# Fitting a nanobody to an Arm DNA-binding domain

How does a binder cover a greasy patch bordered by positive charge? The target, an Arm DNA-binding domain-containing protein from Flavobacteriaceae, presents hydrophobic side chains from a helix and neighbouring strands, with lysines close by. A nanobody has to exclude water from the former while accommodating the latter.

Target sequence: MNKHKIRVLFVIALNRIKKNNQAPIYCRITYNKKRKKFSTGIFINPDDWNSKQQIAKPPNKYKNLNTQLSLISQKINEAFLMLQILPNG

Starting nanobody: QVQLVESGGGLVQAGGSLRLSCAASGYTDNIIIVGWFRQAPGKEREGVAAMDFIGGRTLYADSVKGRFTISRDKGKNTVYLQMDSLKPEDTATYYCAAFEISPYSPKLYQWGQGTQVTVSS

Co-folded model of the target and the binder:
């Protein structure tokens, strides 16, 4: 039932930090022992990112950004769930 | 924004083969899944084959396993569906669809316009 689990992790690319102290957030997808990063198009000050909790802090300042990340994660999970039911049409 | 164009459909006799192409243009770096779907007149659209762009795993509907093969041309943003041992029941409009990551409103799939496959008995 959980043979094809996916994992979604948001990671900050510190090596691509901009002059305004904004770094891009990538979405790392792990599926079936393989992983790949994808751009989210979202940026954040790395000092405001909590990688363990996977959120930007403080939450009130970043409500919109955290909602966008949550929606991205939800849609990825939905896409891979639909992939697992492909044979049934 | 990604645009998808299917091609390669046509009329073929039962037992024959066709190769469909799904060419993606625009910003394609964020595509994570491509799938082939088909719809016969009066029926609901159904999944045929899919490939993830993480590790290249493929999945097939039971009705096409062993006859159809999904593949990808690395670097050309094109996904193929090789259809062998075609049957009249495979007659349908074939669509490709892609799921891409977007920060605004991620769509589950972006659809192409479709390509007709007709298999005569």
């Amino acid at each position: 039932m959980n043979k094809h689990k996916i994992r979604v992790l948001f990671v900050i690319a510190l090596n691509r930090i901009k002059k305004n102290n904004q770094a891009p957030i990538y979405c790392r997808i792990t599926y079936n022992k393989k992983r790949k990063k994808f751009s989210t198009g979202i940026f954040i000050n790395p000092d405001d990112w909590n990688s363990k909790q996977q959120i930007a802090k403080p939450p009130n300042k970043y409500k919109n950004l955290n909602t966008q990340l949550s929606l991205i994660s939800q849609k990825i999970n939905e896409a891979f769930l639909m992939l697992q039911i492909l044979p049934n049409g | 924004q990604v645009q998808l164009v299917e091609s390669g459909g046509g009329l073929v006799q039962a037992g024959g083969s066709l190769r469909l192409s799904c060419a993606a243009s625009g910003y394609t770096d964020n595509i994570i899944i491509v799938g082939w779907f088909r719809q016969a007149p009066g029926k609901e659209r159904e999944g045929v084959a899919a490939m993830d762009f993480i590790g290249g795993r493929t999945l097939y509907a039971d009705s096409v396993k062993g006859r159809f093969t999904i593949s990808r041309d690395k670097g050309k943003n094109t996904v193929y569906l090789q259809m062998d041992s075609l049957k009249p029941e495979d007659t349908a409009t074939y669509y490709c669809a892609a799921f891409e990551i977007s920060p605004y409103s991620p769509k589950l799939y972006q659809w192409g316009q479709g390509t007709q496959v007709t298999v005569s008995s």

All structures and effects on binding here come from computational prediction, with no laboratory measurement behind them. Numbering runs sequentially along each chain, without an antibody numbering scheme.

At the outset, the binder's CDR1 and CDR3 loops rest on the helix carrying the target's Ile76, Ala79 and Phe80, while CDR2 reaches the strands around Tyr31 and Phe38. Each design mutates the current lead, initially the starting nanobody, and is compared with it.

## The helical face around Ala79

After Phe99Tyr in CDR3, does the binder hold the target more or less avidly?

Prediction: Apparently neither, so the current lead stays. Both rings lie against the target's Lys75, Ile76 and Ala79, and the added hydroxyl finds no new partner.

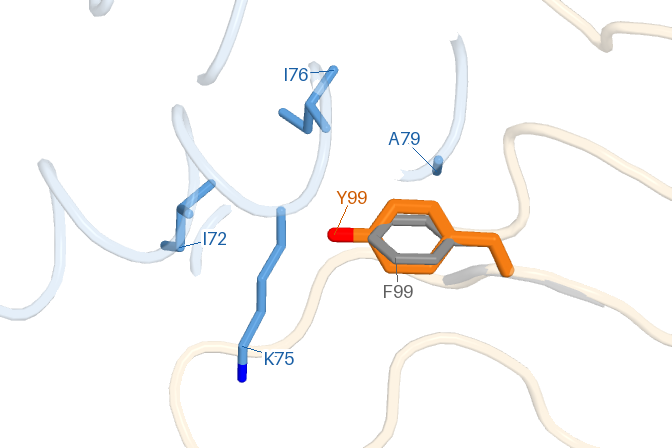
Phe99Tyr beside the target's Lys75, Ile76 and Ala79, with the old side chain gray, the new one orange and target residues blue. These views use one predicted model apiece and draw its polar contacts as dashes; some don't hold up in repeat predictions, and the text doesn't count them.

Would Asp52Ser + Leu108Met hurt the binder's grip?

Prediction: Yes, badly, and the pair is dropped. In the current lead, CDR2's Asp52 meets the target's Tyr31 and Phe80, while CDR3's Leu108 covers Glu78 and Ala79. The variant cannot be placed reliably on the target, and neither mutation can be blamed separately.

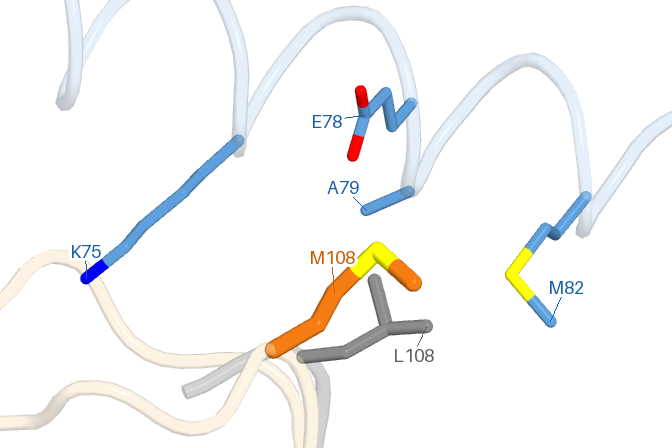
Leu108Met near the target's Lys75, Glu78, Ala79 and Met82.

Does Phe99Val make the binder bind better?

Prediction: Yes, and this design becomes the current lead. Valine keeps the contact with the target's Ala79 but gives up Lys75 and Ile76. Over in CDR2, Ile54 gains the target's Phe80 while Arg57 loses its packing against Asn32. Perhaps a compact side chain lets the binder settle differently against the helix, which outweighs the ring's wider coverage.

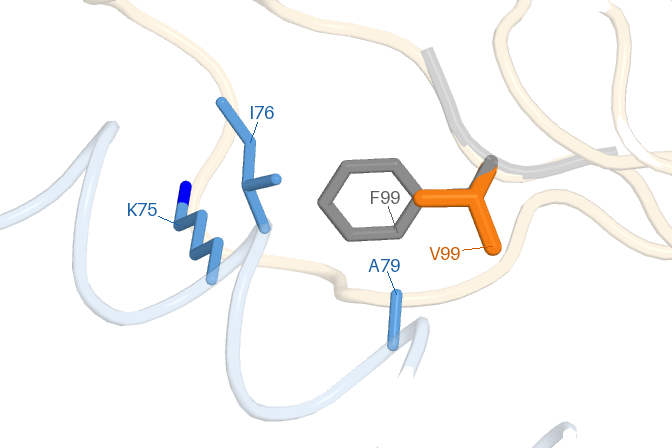
Phe99Val beside the target's Lys75, Ile76 and Ala79.

## The strands and the adjoining helix

Does the Asn30Trp variant bind more tightly than the current lead?

Prediction: No, far less tightly, and it is discarded. Asn30 in CDR1 hydrogen-bonds to the backbone of the target's Ser39, whereas tryptophan only leans on Thr40. CDR3 gains contacts with the target's Lys75 and Ile72, but the binder's Ile54 loses Lys34 and Phe80. A small polar side chain seems better suited to this exposed strand backbone.

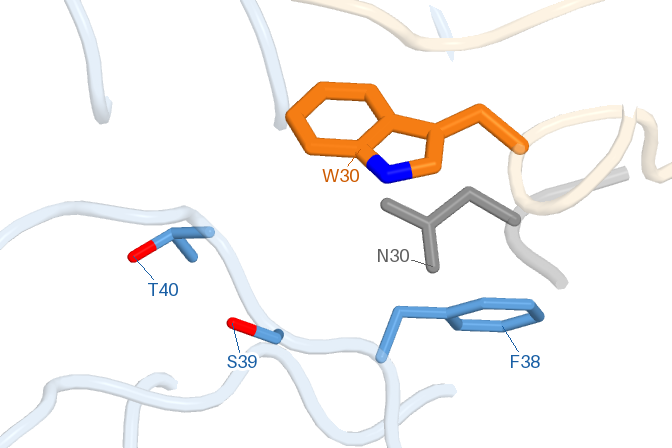
Asn30Trp beside the target's Phe38, Ser39 and Thr40.

Would Asp52Ile help or hurt the interaction?

Prediction: It hurts, so Asp52 stays. Isoleucine looks a natural partner for the target's Tyr31 and Phe80, and even reaches Leu83. Yet the binder's Ile32 and Ile54 both lose Phe80, and its Phe53 loses a backbone hydrogen bond to the target's Lys36. The local gain apparently comes at the neighbours' expense.

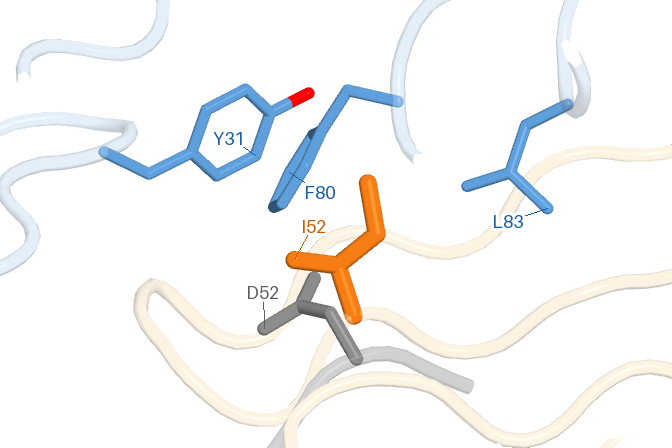
Asp52Ile among the target's Tyr31, Phe80 and Leu83.

What does Val99Leu do to affinity?

Prediction: It reduces it sharply, and valine is kept. Both side chains touch the target's Ala79, so the contacts do not explain the gap. Valine's branching close to the backbone may matter, but size alone is a poor explanation, given that the still larger phenylalanine is only moderately behind valine.

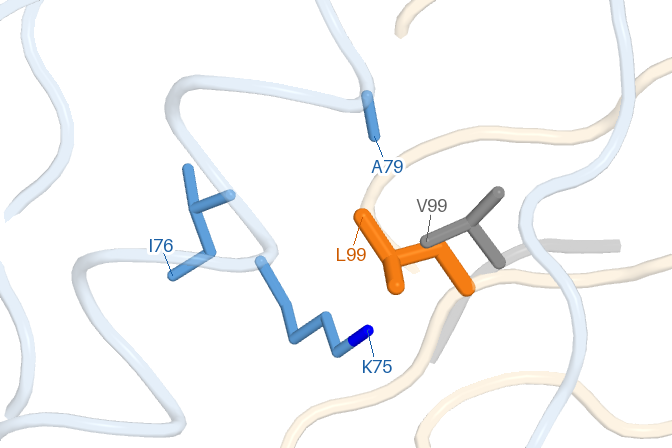
Val99Leu beside the target's Lys75, Ile76 and Ala79.

After Phe53Leu in CDR2, is the target bound more or less avidly?

Prediction: Binding looks unchanged, as is the current lead. Position 53 hydrogen-bonds to the target's Lys36 through its own backbone, which leucine supplies equally well. The binder's Tyr109 loses touch with the target's Met82 at no evident cost.

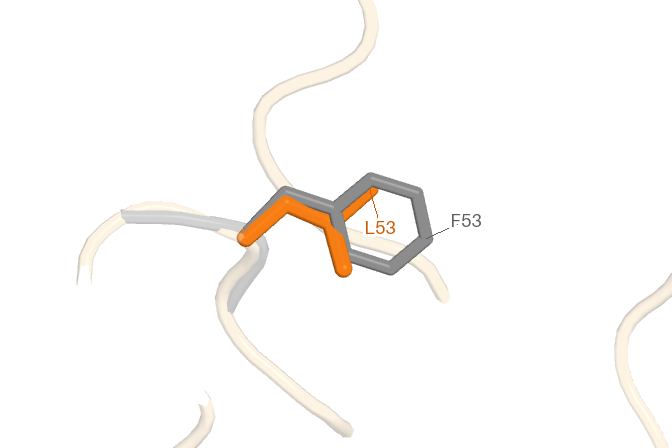
Phe53Leu, with no target residue near enough to be drawn.

Would Ile54Tyr weaken the binder's hold?

Prediction: Yes, severely, and it is set aside. Ile54 nestles among the target's Ile29, Tyr31, Phe38 and Phe80 and the stretch from Lys34 to Lys36. With tyrosine, no convincing complex emerges. A long, flat ring probably cannot fit a hollow that suits a short, branched side chain.

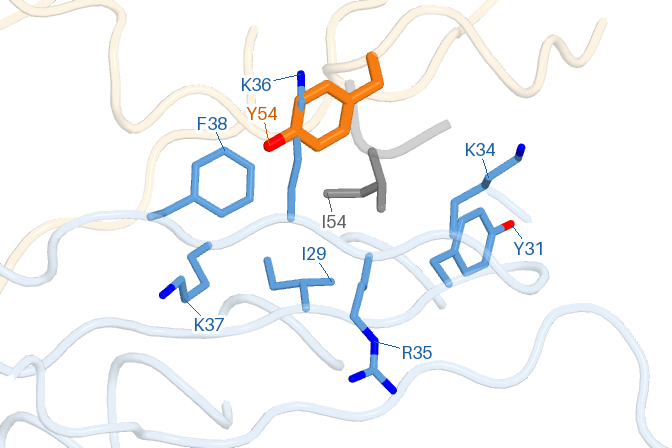
Ile54Tyr, overlaid on the earlier design's pose, among the target's Ile29, Tyr31, Lys34, Arg35, Lys36 and Phe38.

## Backbone contacts of CDR3 and CDR2

Does Ser105Gly in CDR3 improve binding?

Prediction: No, binding is much worse, so serine remains. Ser105 makes a backbone hydrogen bond to the target's Lys75, and the glycine variant has no dependable binding position. Glycine has the same backbone groups, so its extra flexibility may unsettle the loop that presents them.

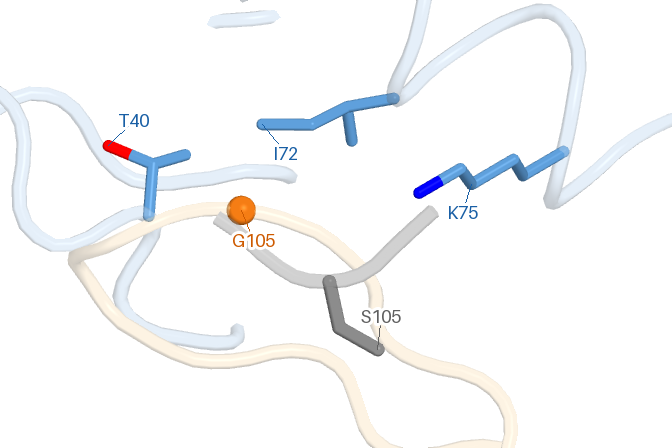
Ser105Gly, overlaid on the earlier design's pose, near the target's Thr40, Ile72 and Lys75.

Does the Pro103Val variant bind more tightly than the current lead?

Prediction: No, about as tightly, and it is not adopted. Proline touches the target's Thr40, Ile42 and Gln68, while valine keeps Ile42 and trades the others for Ile72. The binder's Phe53 also loses its backbone bond to the target's Lys36. Either small nonpolar residue seems to serve in this part of CDR3.

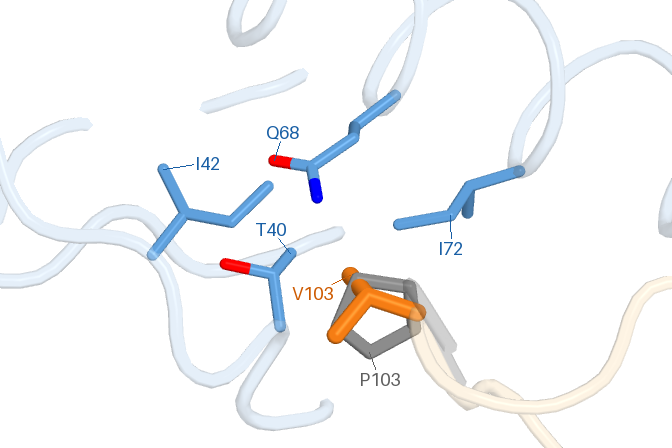
Pro103Val among the target's Thr40, Ile42, Gln68 and Ile72.

Would Phe53Trp help or hurt?

Prediction: It hurts greatly, and Phe53 stays. The current lead uses this residue's backbone to bond with the target's Lys36, but the variant yields no trustworthy arrangement to compare. Since leucine is tolerated, the bulkier indole may disturb the shape of CDR2 itself.

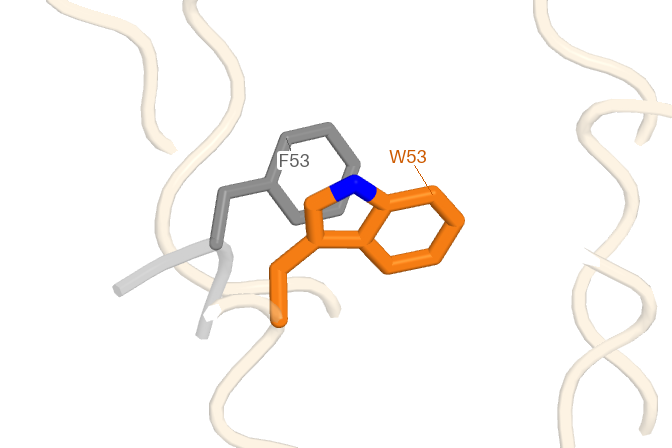
Phe53Trp, with no target residue within drawing range.

## The patch around Phe80 and Leu83, and the rim

What does Ile33Leu + Leu108Pro do to affinity?

Prediction: It lowers it, and the pair is not kept. Leu33 in CDR1 retains the target's Ala79 and Leu83 but loses Phe80. Where Leu108 covers the target's Lys75 and Ala79, proline only grazes Lys75. The binder's Ile54 also loses Phe80, and its Arg57 loses a hydrogen bond to the target's His4. Thinner coverage of the helix is a plausible cause, though the mutations' shares are unknown.

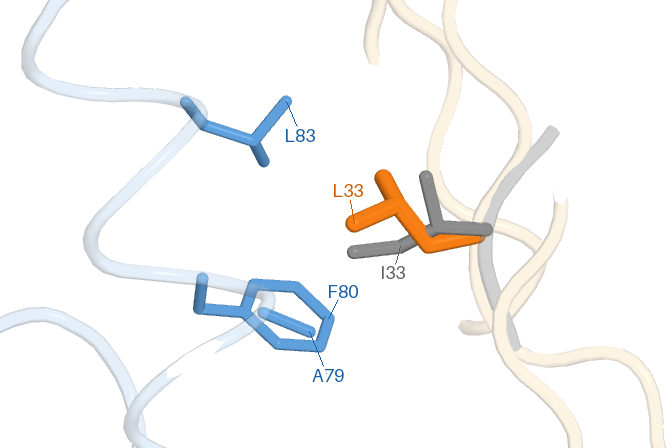
Ile33Leu beside the target's Ala79, Phe80 and Leu83.

After Ile33Leu + Ala50Phe, does the binder hold on more or less avidly?

Prediction: More avidly, it seems, and both mutations enter the current lead. Leu33 again keeps the target's Ala79 and Leu83 without Phe80. In CDR2, Ala50 scarcely reaches the target's Leu83, whereas phenylalanine lies against both Leu83 and Leu86. This added hydrophobic burial may outweigh CDR3's loss of the Pro103 contact with the target's Thr40 and the Ser105 bond to Lys75. Neither mutation is tested alone, so the credit belongs to the pair.

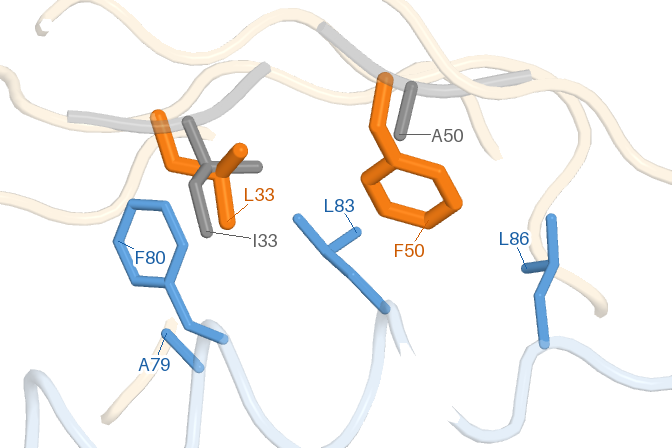
Ile33Leu + Ala50Phe against the target's Ala79, Phe80, Leu83 and Leu86.

Would Asp52Phe harm the interaction?

Prediction: Yes, greatly, so aspartate is retained. The ring meets the target's Tyr31 and Phe80, just as aspartate does. Despite some gains elsewhere, the binder's Ile32 loses the target's Phe80 and its Ile54 loses Arg35. As with isoleucine, a bulkier hydrophobic group here appears to displace useful neighbours.

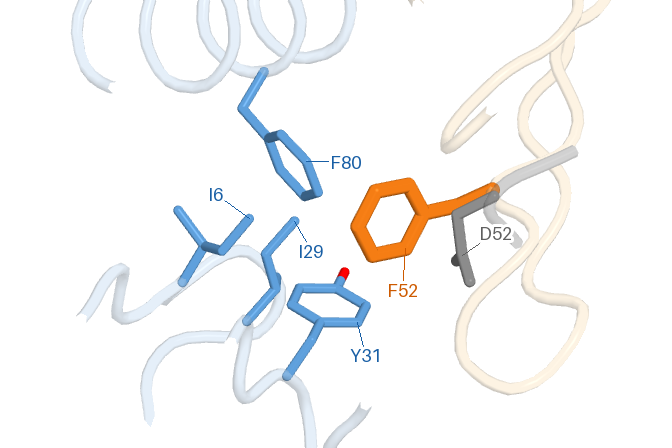
Asp52Phe near the target's Ile6, Ile29, Tyr31 and Phe80.

Does Leu33Ala + Arg57Glu make binding stronger?

Prediction: No, weaker, and the current lead stands. Arg57 only brushes the target's Asn32, while glutamate hydrogen-bonds to it and rests on Tyr31. Ala33, however, gives up the target's Ala79 and Leu83 and touches only Phe80. The lost hydrophobic cover may cost more than a polar bond at the rim returns, but the two effects cannot be separated.

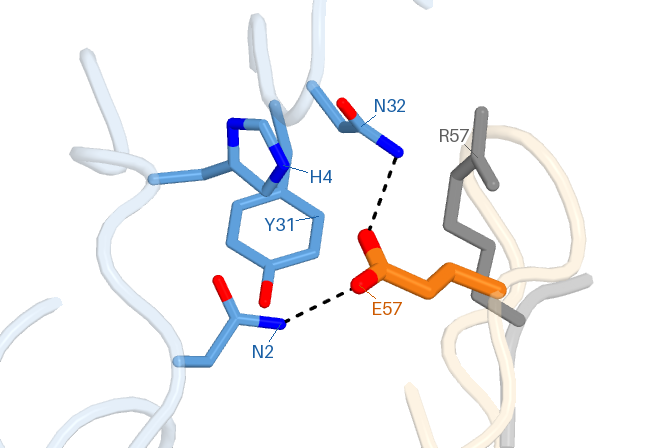
Arg57Glu near the target's Asn2, His4, Tyr31 and Asn32.

Does the Ser102Met variant bind more tightly than the current lead?

Prediction: No, about the same, so serine stays. Either side chain at this CDR3 position makes only glancing contact with the target's Ile72, so methionine's hydrophobic length seems to go unused.

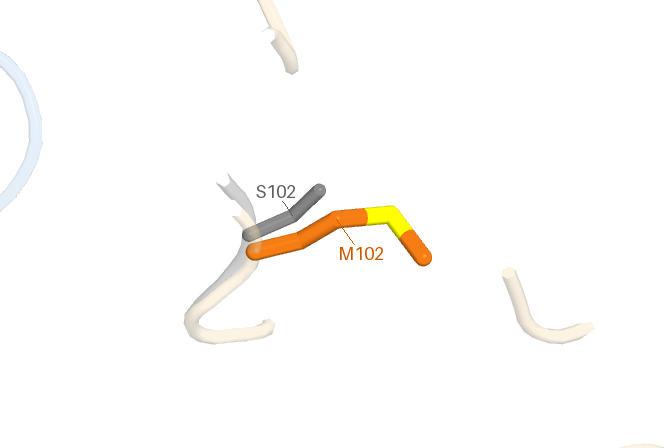
Ser102Met, with no target residue close enough to appear.

## What the target asks of a binder

The best design carries Ile33Leu + Ala50Phe + Phe99Val. It is predicted to bind far better than the starting nanobody, with moderate confidence in the modelled interface.

Final nanobody: QVQLVESGGGLVQAGGSLRLSCAASGYTDNIILVGWFRQAPGKEREGVAFMDFIGGRTLYADSVKGRFTISRDKGKNTVYLQMDSLKPEDTATYYCAAVEISPYSPKLYQWGQGTQVTVSS

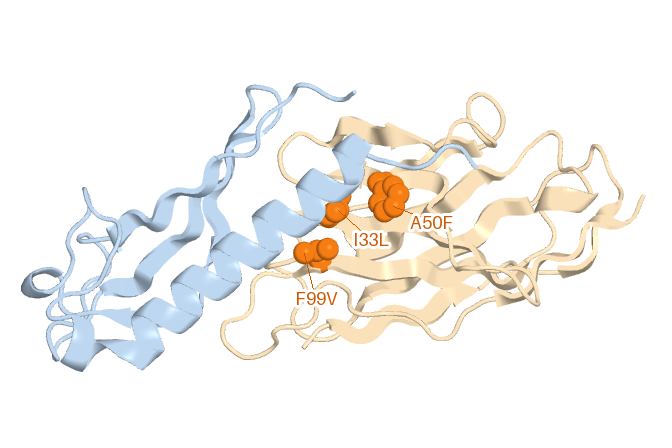
The whole final complex, with the target pale blue, the binder pale orange and side chains that differ from the start as orange spheres.

The predictions favor a closely fitted hydrophobic core. The binder's Ile32, Ile54 and Ile101 cover the target's surface around Ile29, Phe38, Ile76 and Phe80. Along the helix, they favor compact valine at binder position 99 and leucine at 108 over the target's Ala79, with Leu33 and Phe50 together covering Leu83 and Leu86.

Around that core, they favor keeping the binder's small polar residues: Asn30 for the backbone of the target's Ser39, Asp52 beside Tyr31 and Phe80, and Ser105 within CDR3. Binder positions 102 and 103 tolerate the substitutions tried, and 53 accepts leucine.

The changes to avoid, by these predictions, are tryptophan at binder position 30 or 53, tyrosine at 54, large hydrophobic groups at 52, leucine at 99 and glycine at 105. On this surface, an added contact seems worthwhile only when the surrounding fit can accommodate it.